# Variants of a minibinder against a Streptomyces DUF1877 domain-containing protein

The target was a DUF1877 domain-containing protein from Streptomyces.

Target sequence: MSMYFHLRAVPPPALRNSANWMRRLFEDDWNAVRERIGRHREEVLDRSYLDHDLLYAGAPVVLGGRPVNHPVPDNPPFLMLTAAQVGRVAAFLASADFEELWQPAREELLPEQLDGDLEDELHTVFAATHRDLTAFYSRTAAYGDAVVKCLLR

Starting binder sequence: SREIRRLFFRIYRGLRRAERRYLRTGDLARVRRTSARLFPRYARRISRALAGDPAARARSLQRLSIIEQFYSFFVDELAAEMQ

Computed backbone of the complex, before any changes:
């Protein structure tokens, strides 16, 4: 499976653009996107994006935001965070203690047959992703940008 | 709210159990039936827990609907992969 969950920083006015504009934002090459909106900041999660969402239960770090119907039938919606919402997510992540997020989630993330090496590997991956999301949201908030999210195949 | 966050943890627990069963058995109809029962159940629980706060209720139900849409797509992709 080659699904990736993308979060992309956009200027706040871009949130008023059409669903087709959102689709092109993720389908066009990097140079075309950078020329169109003047920036190229993203974070990408693999097929485990739902597992990462579990860590942040209730906060719109991964899933969450205003949904916009995808032009392709049966595709999940684009999700949008305003600049104000991005600022609140950035503040949440900046104040979060990763271990306090990880501990309640770990039972649901670990396989039934667990060895210590696998648990350490998962902890490392989730900790690294947490750092990357924190940096993404902190930088995006500092620029006063909004975020558009899309699941890509 | 801690109560609502706990409900979302339980949602994800149910979804992961259904996913693991599907990967073991290949029974696509069963994972779809489990999803079809799980999401309305938690919609009712969220609605009751937030009966006194309509704005929070609407936000939480939208979040649940978003999770449902992404999970449905995820199951469809797993099914295509297992063909």
């Amino acid at each position: 499976m080659s699904m990736y969950f993308h979060l992309r920083a956009v200027p706040p006015p871009a949130l008023r653009n059409s669903a087709n504009w959102m689709r092109r934002l993720f389908e066009d090459d990097w140079n075309a996107v950078r020329e169109r909106i003047g920036r190229h900041r993203e974070e990408v999660l693999d097929r485990s994006y739902l597992d990462h969402d579990l860590l942040y239960a209730g906060a719109p770090v991964v899933l969450g935001g205003r949904p916009v119907n995808h032009p392709v039938p049966d595709n999940p919606p684009f999700l949008m965070l305003t600049a104000a919402q991005v600022g609140r997510v950035a503040a949440f992540l900046a104040s979060a203690d990763f271990e306090e997020l990880w501990q309640p989630a770990r039972e649901e993330l670990l396989p039934e047959q667990l060895d210590g090496d696998l648990e350490d590997e998962l902890h490392t991956v989730f900790a690294a992703t947490h750092r990357d999301l924190t940096a993404f949201y902190s930088r995006t908030a500092a620029y006063g940008d909004a975020v558009v999210k899309c699941l890509l195949r | 709210s801690r109560e609502i966050r706990r409900l979302f943890f339980r949602i994800y627990r149910g979804l992961r159990r259904a996913e693991r069963r599907y990967l073991r058995t290949g029974d696509l109809a069963r994972v779809r039936r489990t999803s079809a029962r799980l999401f309305p159940r938690y919609a009712r629980r969220i609605s009751r827990a937030l009966a006194g706060d309509p704005a929070a209720r609407a936000r939480s139900l939208q979040r649940l609907s978003i999770i449902e849409q992404f999970y449905s797509f995820f199951v469809d992709e797993l099914a295509a992969e297992m063909q």

All structures and outcomes described here were predicted by computation and judged at the binding interface; none was measured.

1. The mutation F74->L, in helix 3 of the binder, left the prediction about level with the starting design, which remained the reference. Phenylalanine had rested against target M3 and L50, whereas leucine only grazed these residues and R47. The packing supplied by the phenyl ring therefore seemed dispensable.

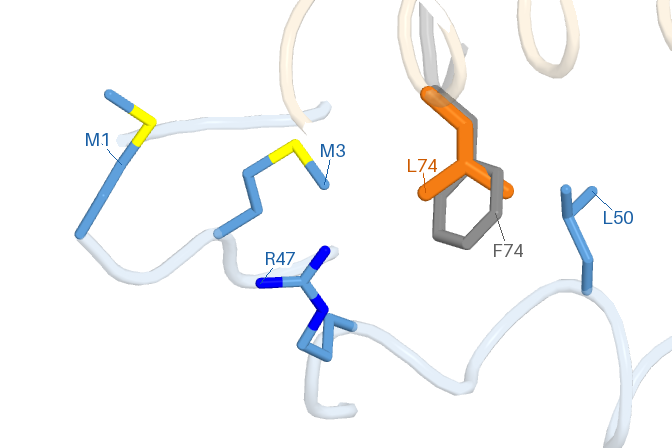
Binder F74->L, with the old side chain in gray, the new one in orange and target M1, M3, R47 and L50 in blue. These views use one predicted model apiece and draw its polar contacts as dashes; only those that persist from model to model count as bonds in the text.

2. With F9->R and R16->L together in helix 1, the binder was more likely to bind, by the model, and this mutant became the reference. Arginine at position 9 kept the contacts with target L54 and P104 but gave up A57 and A105. Leucine at position 16 lay against target E108 and L109, forfeiting a salt bridge to D51 and a hydrogen bond to the E108 backbone. Nearby, binder R20 gained a hydrogen bond to the backbone of target L109. That bond may have offset some of the losses, but the benefit could not be assigned to either mutation alone.

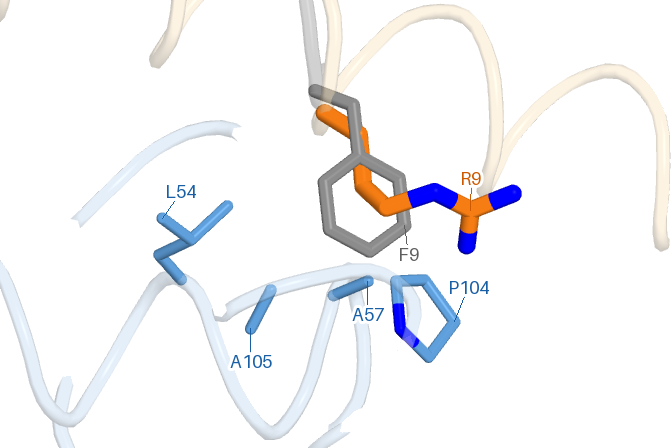
Binder F9->R beside target L54, A57, P104 and A105.

3. F73->G, in helix 3, came out far behind in the prediction. The ring had touched target M3, N75, P76, L151 and R153, and glycine retained only a faint contact with R153. Removing the side chain probably uncovered a largely nonpolar patch, and glycine's flexibility may also have weakened the helix.

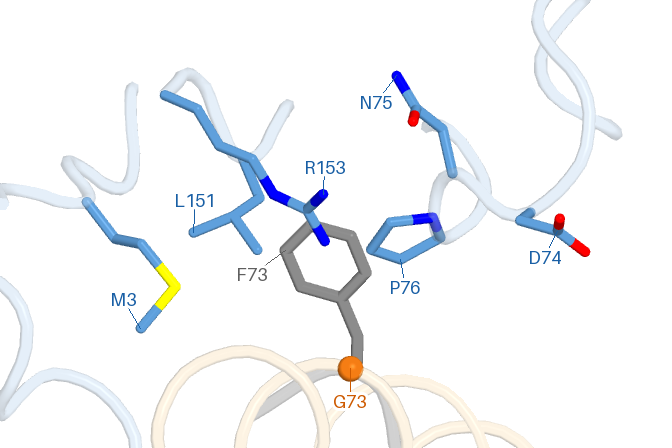
Binder F73->G among target M3, D74, N75, P76, L151 and R153.

4. The helix 3 pair I67->F and E81->R made binding much less likely, by the model. Isoleucine had only brushed target D53 and L63, while the larger phenylalanine pressed against L50 and L63. At position 81, a salt bridge with target R47 gave way to positive charge facing positive charge. Binder R20 and R63 also lost hydrogen bonds to the target backbone, and binder I66 lost its contact with target L63. Crowding and charge repulsion were both plausible causes, and this mutant did not separate them.

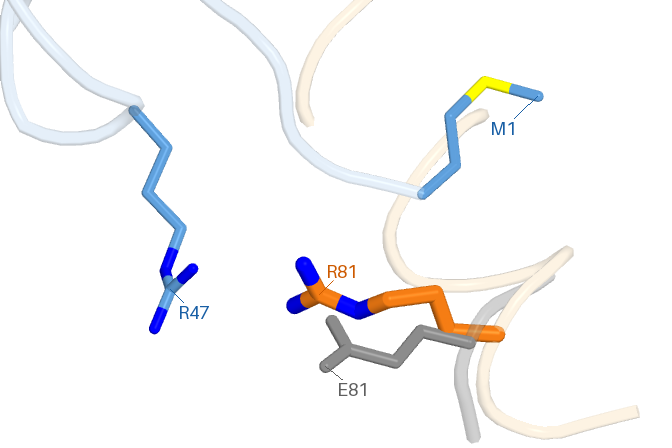
Binder E81->R near target M1 and R47.

5. Combining R13->K in helix 1 with Q62->K in helix 3 put the design behind the reference in the prediction. Lysine at position 13 still touched target E108 but no longer formed the salt bridge, while position 62 kept its contact with target P67. Arginine reaches farther than lysine and offers more hydrogen bond donors, so the lost bridge was a reasonable suspect, although neither mutation was tested alone.

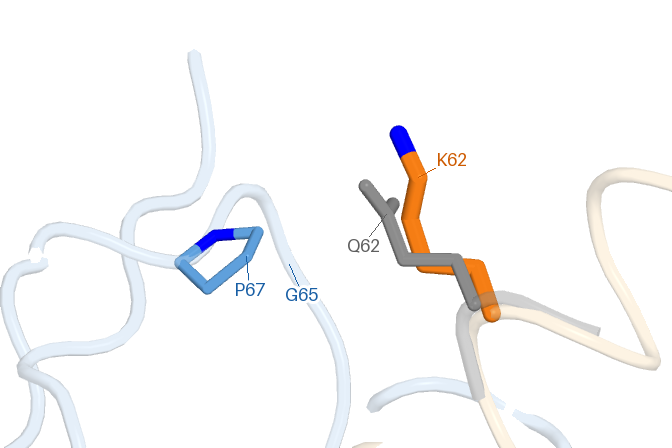
Binder Q62->K next to target G65 and P67.

6. The E77->G mutant, altered in helix 3, was less likely to bind, by the model. Glutamate had lain against target M3 and formed a salt bridge with R153; glycine made only a glancing contact with M1. The cost could have come from the missing interactions, from glycine's poor fit in a helix, or from both.

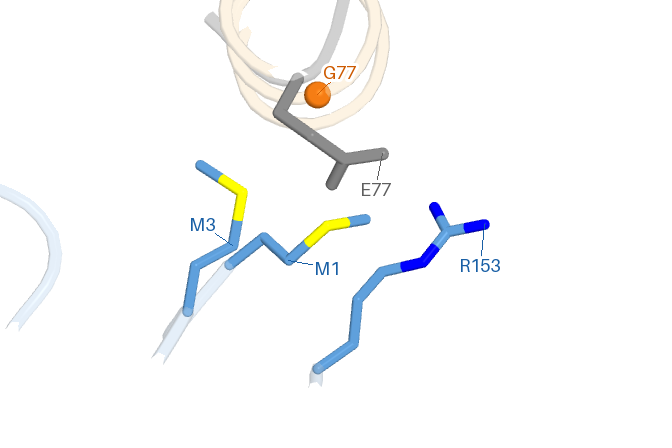
Binder E77->G with target M1, M3 and R153.

7. F74->H, in helix 3, came out ahead in the prediction and was carried into the reference. Histidine preserved the contact with target L50 and dropped the one with M3, so the contacts did not explain the gain. Since leucine had made no clear difference here in the starting design, simply removing phenylalanine seemed insufficient. A more polar ring may have suited this spot.

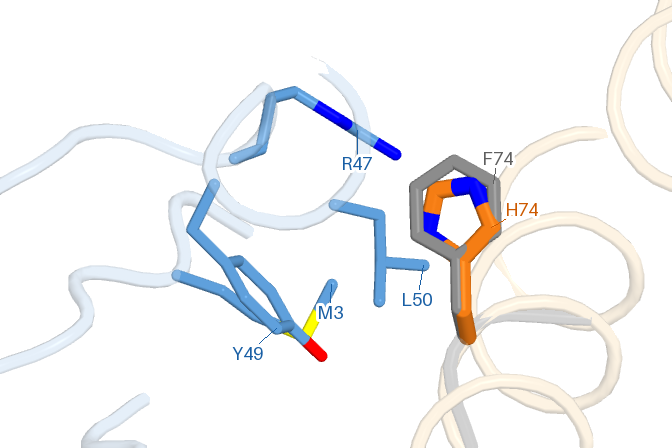
Binder F74->H alongside target M3, R47, Y49 and L50.

8. R63->Y, also in helix 3, made the design more likely to bind, by the model, and the mutant became the new reference. Arginine had formed a salt bridge with target D53, touched G58 and hydrogen-bonded to the A59 backbone. Tyrosine held D53 through a hydrogen bond instead and lay against target G58, L63 and G64, while binder F8 gained a contact with G58. Glycines leave the backbone exposed, and a flat ring probably covered that surface well while its hydroxyl still gave the aspartate a partner.

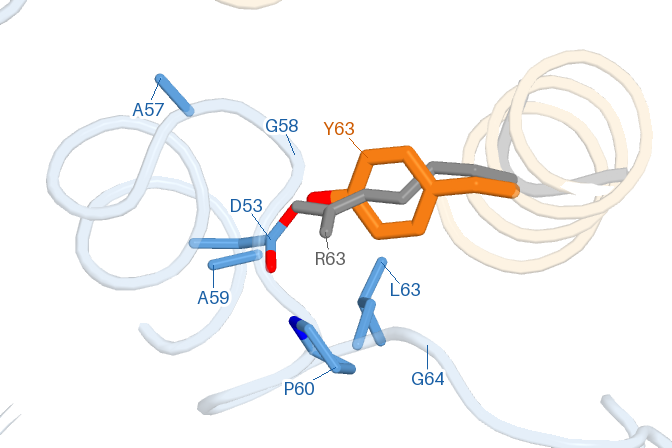
Binder R63->Y amid target D53, G58, A59, L63 and G64.

9. A mutant carrying Y12->L in helix 1 and F73->K in helix 3 fell far behind in the prediction. Tyrosine had contacted target L50, D53 and L54, with a hydrogen bond to D53, whereas leucine reached only L50. Lysine at position 73 abandoned the ring's contacts with target M3, D74, N75, P76 and L151 and brought its positive charge close to R153. The result agreed with the earlier sensitivity of binder F73, but the share due to each mutation remained unknown.

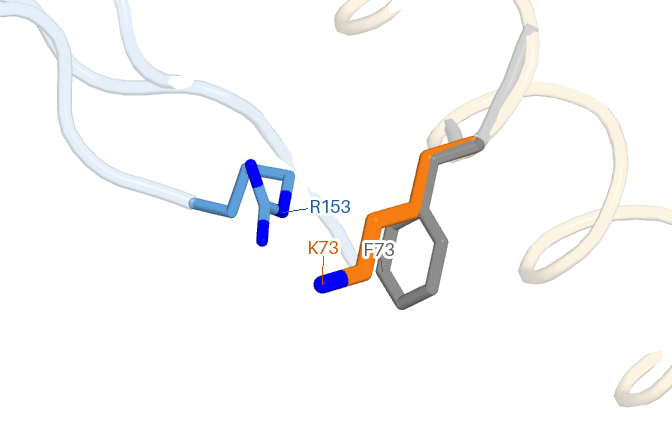
Binder F73->K near target R153, with the old binder superimposed on the new pose.

10. With F70->I in helix 3, binding became less likely, by the model. Phenylalanine had occupied a hydrophobic pocket lined by target F5, Y49, L63, P76, P77, L79 and L151. Isoleucine no longer reached F5, P77 or L79. Contacts shifted elsewhere too: binder F8 and Y63 left target G58, and additions such as binder Y71 against target L50 did not make up the difference. Hydrophobic character alone was apparently not enough for this pocket.

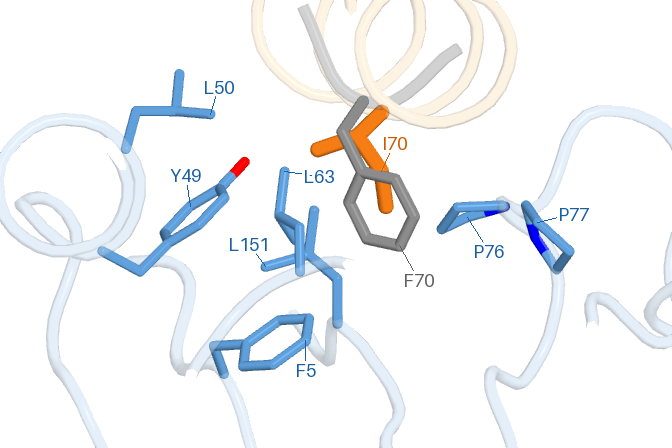
Binder F70->I among target F5, Y49, L63, P76, P77 and L151.

11. E81->Y, near the end of helix 3, came out neither ahead nor behind in the prediction, and the reference was kept. The salt bridge with target R47 disappeared, and tyrosine merely skimmed M1. Binder Y63 gained a hydrogen bond to the backbone of target G58, and binder L78 met target M1. Either the bridge contributed little or these additions balanced its loss.

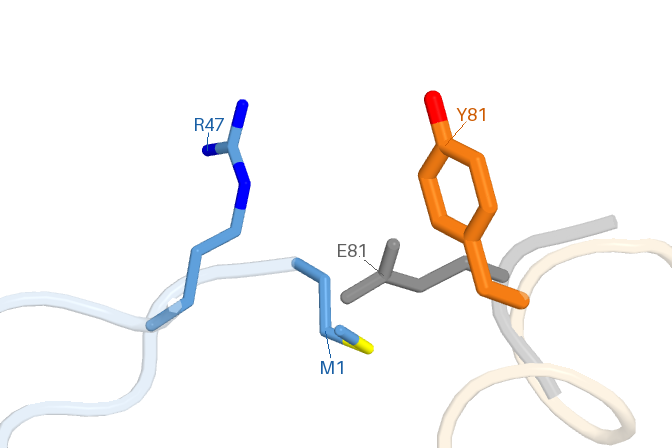
Binder E81->Y beside target M1 and R47.

12. At the same position, E81->W was about as likely to bind as the reference, by the model, and was not retained. Tryptophan exchanged the salt bridge with target R47 for packing against M1, and binder Y63 again bonded to the backbone of target G58. Together with the tyrosine result, this suggested that the helix end could accept a large neutral side chain in place of the acid.

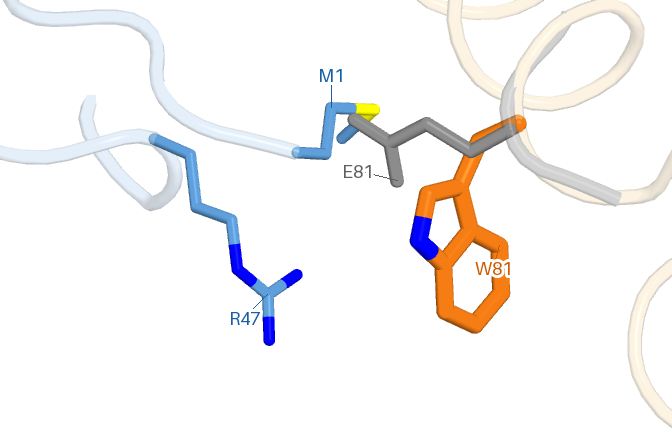
Binder E81->W with target M1 and R47.

13. F70->A left the design far behind in the prediction. Of the pocket that had surrounded this helix 3 ring, alanine touched only target Y49. Binder F8 also lost target G58, and binder R20 lost a hydrogen bond to the backbone of target E108. The penalty exceeded that for isoleucine, as would be expected if leaving more of the pocket empty cost more.

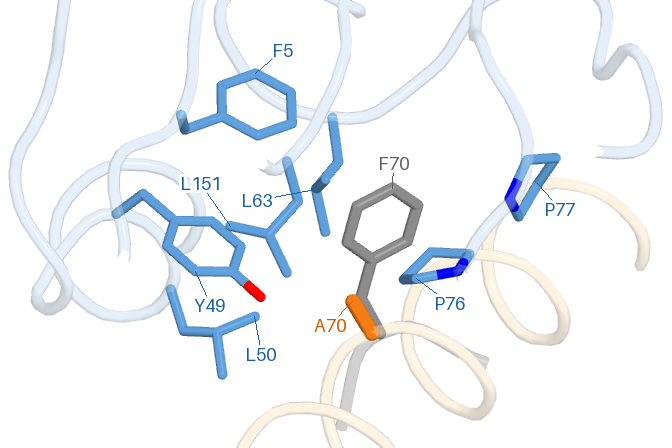
Binder F70->A surrounded by target F5, Y49, L63, P76, P77 and L151.

14. The helix 3 mutation Q69->I made no clear difference to the prediction and was not carried forward. Glutamine had rested on target P77, while isoleucine made only light contact with P76 and P77, and binder F73 lost touch with target N75. Although adjacent to F70 in the binder, position 69 appeared to bear little of the interface.

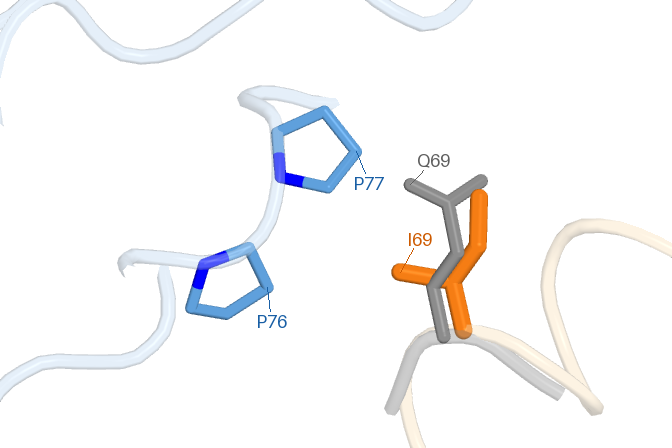
Binder Q69->I next to target P76 and P77.

15. R13->K in helix 1, paired with F70->W in helix 3, gave a mutant much less likely to bind, by the model. Lysine again touched target E108 without a salt bridge. Tryptophan kept most of the pocket contacts but lost target P77, while binder Q62 and F73 parted from target P67 and N75, respectively. The larger ring may have displaced its neighbors, though this pair by itself could not show which mutation was responsible.

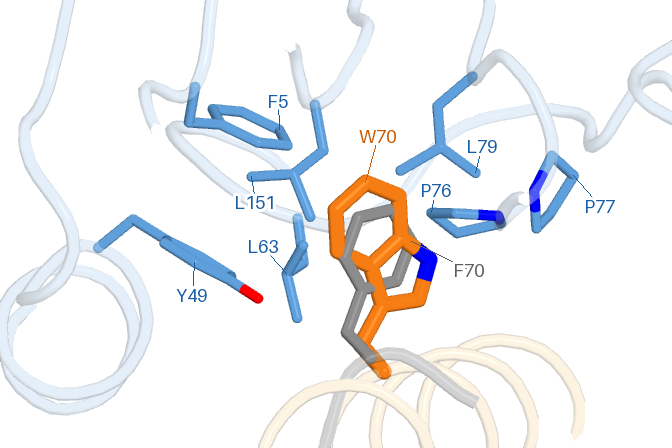
Binder F70->W among target F5, Y49, L63, P76, P77, L79 and L151.

16. F70->Y finished about even with the reference in the prediction, so phenylalanine stayed. Tyrosine reproduced all of the pocket contacts and added a hydrogen bond to the backbone of target P77, while binder I66 gained a contact with target P67. The shared ring shape probably preserved the fit. The new bond may only have repaid the cost of taking a hydroxyl out of water.

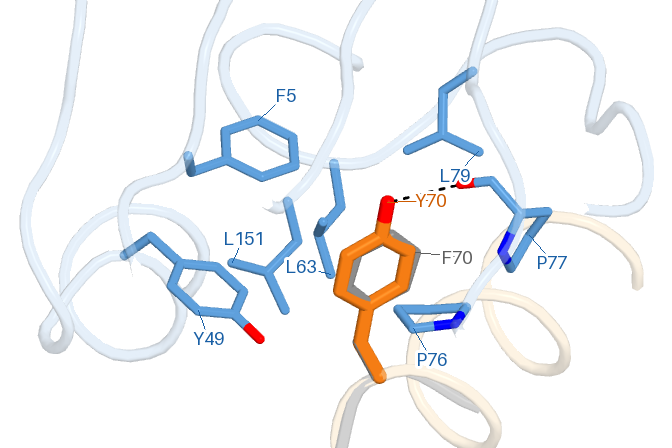
Binder F70->Y amid target F5, Y49, L63, P76, P77, L79 and L151.

17. On its own, F70->W came out far behind in the prediction. Tryptophan touched the same target residues as phenylalanine except L151, and binder R20 lost its hydrogen bond to the backbone of target E108. These modest changes did not fully explain so large a drop; the indole was probably too bulky to sit comfortably. This mutation was thus sufficient for a large penalty without R13->K.

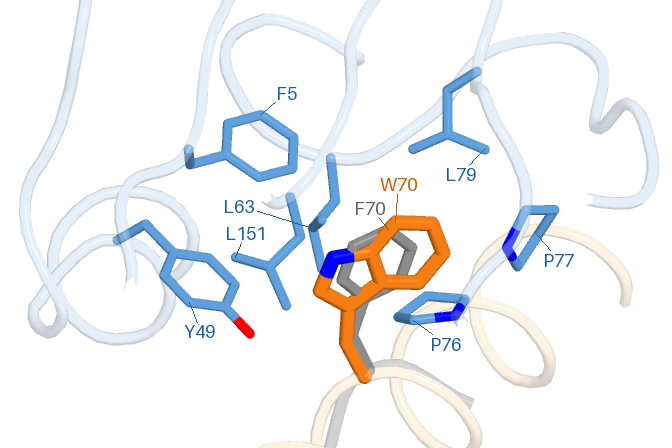
Binder F70->W with target F5, Y49, L63, P76, P77, L79 and L151 around it.

18. L16->F, in helix 1, left the design about equally likely to bind, by the model, and the reference stood. In that reference, leucine only grazed target D51, L54, E108 and L109. Phenylalanine made fuller contact, with L50, D51, L54 and L109, but binder R20 lost its hydrogen bond to the backbone of target E108. The added packing and the lost bond may have canceled out.

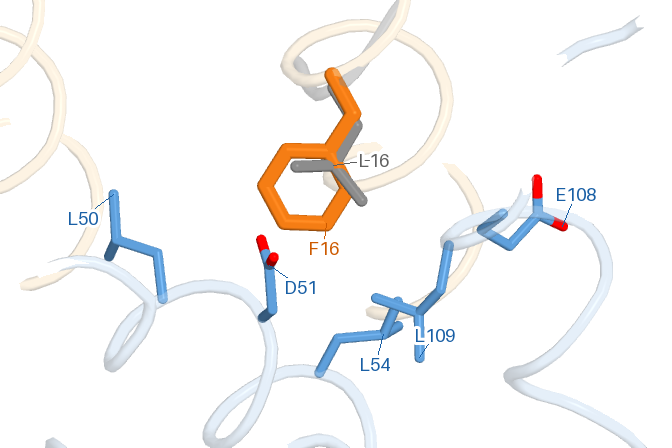
Binder L16->F beside target L50, D51, L54, E108 and L109.

The best design overall was mutant 8, which carried F9->R, R16->L, R63->Y and F74->H. It came out far ahead of the starting design in the prediction, and its interface was modelled with confidence.

Final binder sequence: SREIRRLFRRIYRGLLRAERRYLRTGDLARVRRTSARLFPRYARRISRALAGDPAARARSLQYLSIIEQFYSFHVDELAAEMQ

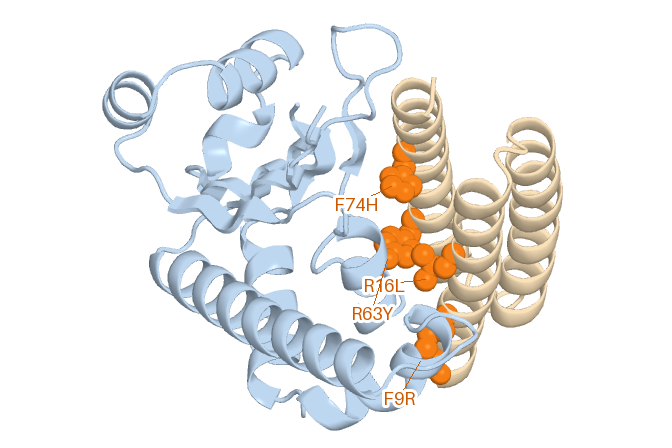
The whole final complex, with the target in pale blue, the binder in pale orange and the side chains that differ from the start as orange spheres.

Above all, the predictions favored aromatic anchors at binder positions 70 and 73 in helix 3. Position 70 needed phenylalanine or tyrosine for the pocket around target F5, Y49, L63 and L79; isoleucine did worse, and alanine and tryptophan much worse. Position 73 did best with phenylalanine against target M3, P76 and L151. Around these anchors, the model preferred tyrosine to arginine at binder position 63, facing target D53 and the glycine-rich loop, and histidine to phenylalanine at position 74, beside target L50. It also preferred glutamate to glycine at position 77, opposite target R153.

In helix 1 of the binder, the predictions favored R9 with L16, along with Y12 hydrogen-bonded to target D53 and R13 paired with target E108, although these preferences rested on double mutants. There was room for phenylalanine at position 16, isoleucine at 69, and tyrosine or tryptophan at 81, none with a clear gain. The changes to avoid, by the model, were underfilling or overfilling the pocket at position 70, cutting position 73 or 77 down to glycine and, less certainly, placing positive charge beside target R47 or R153.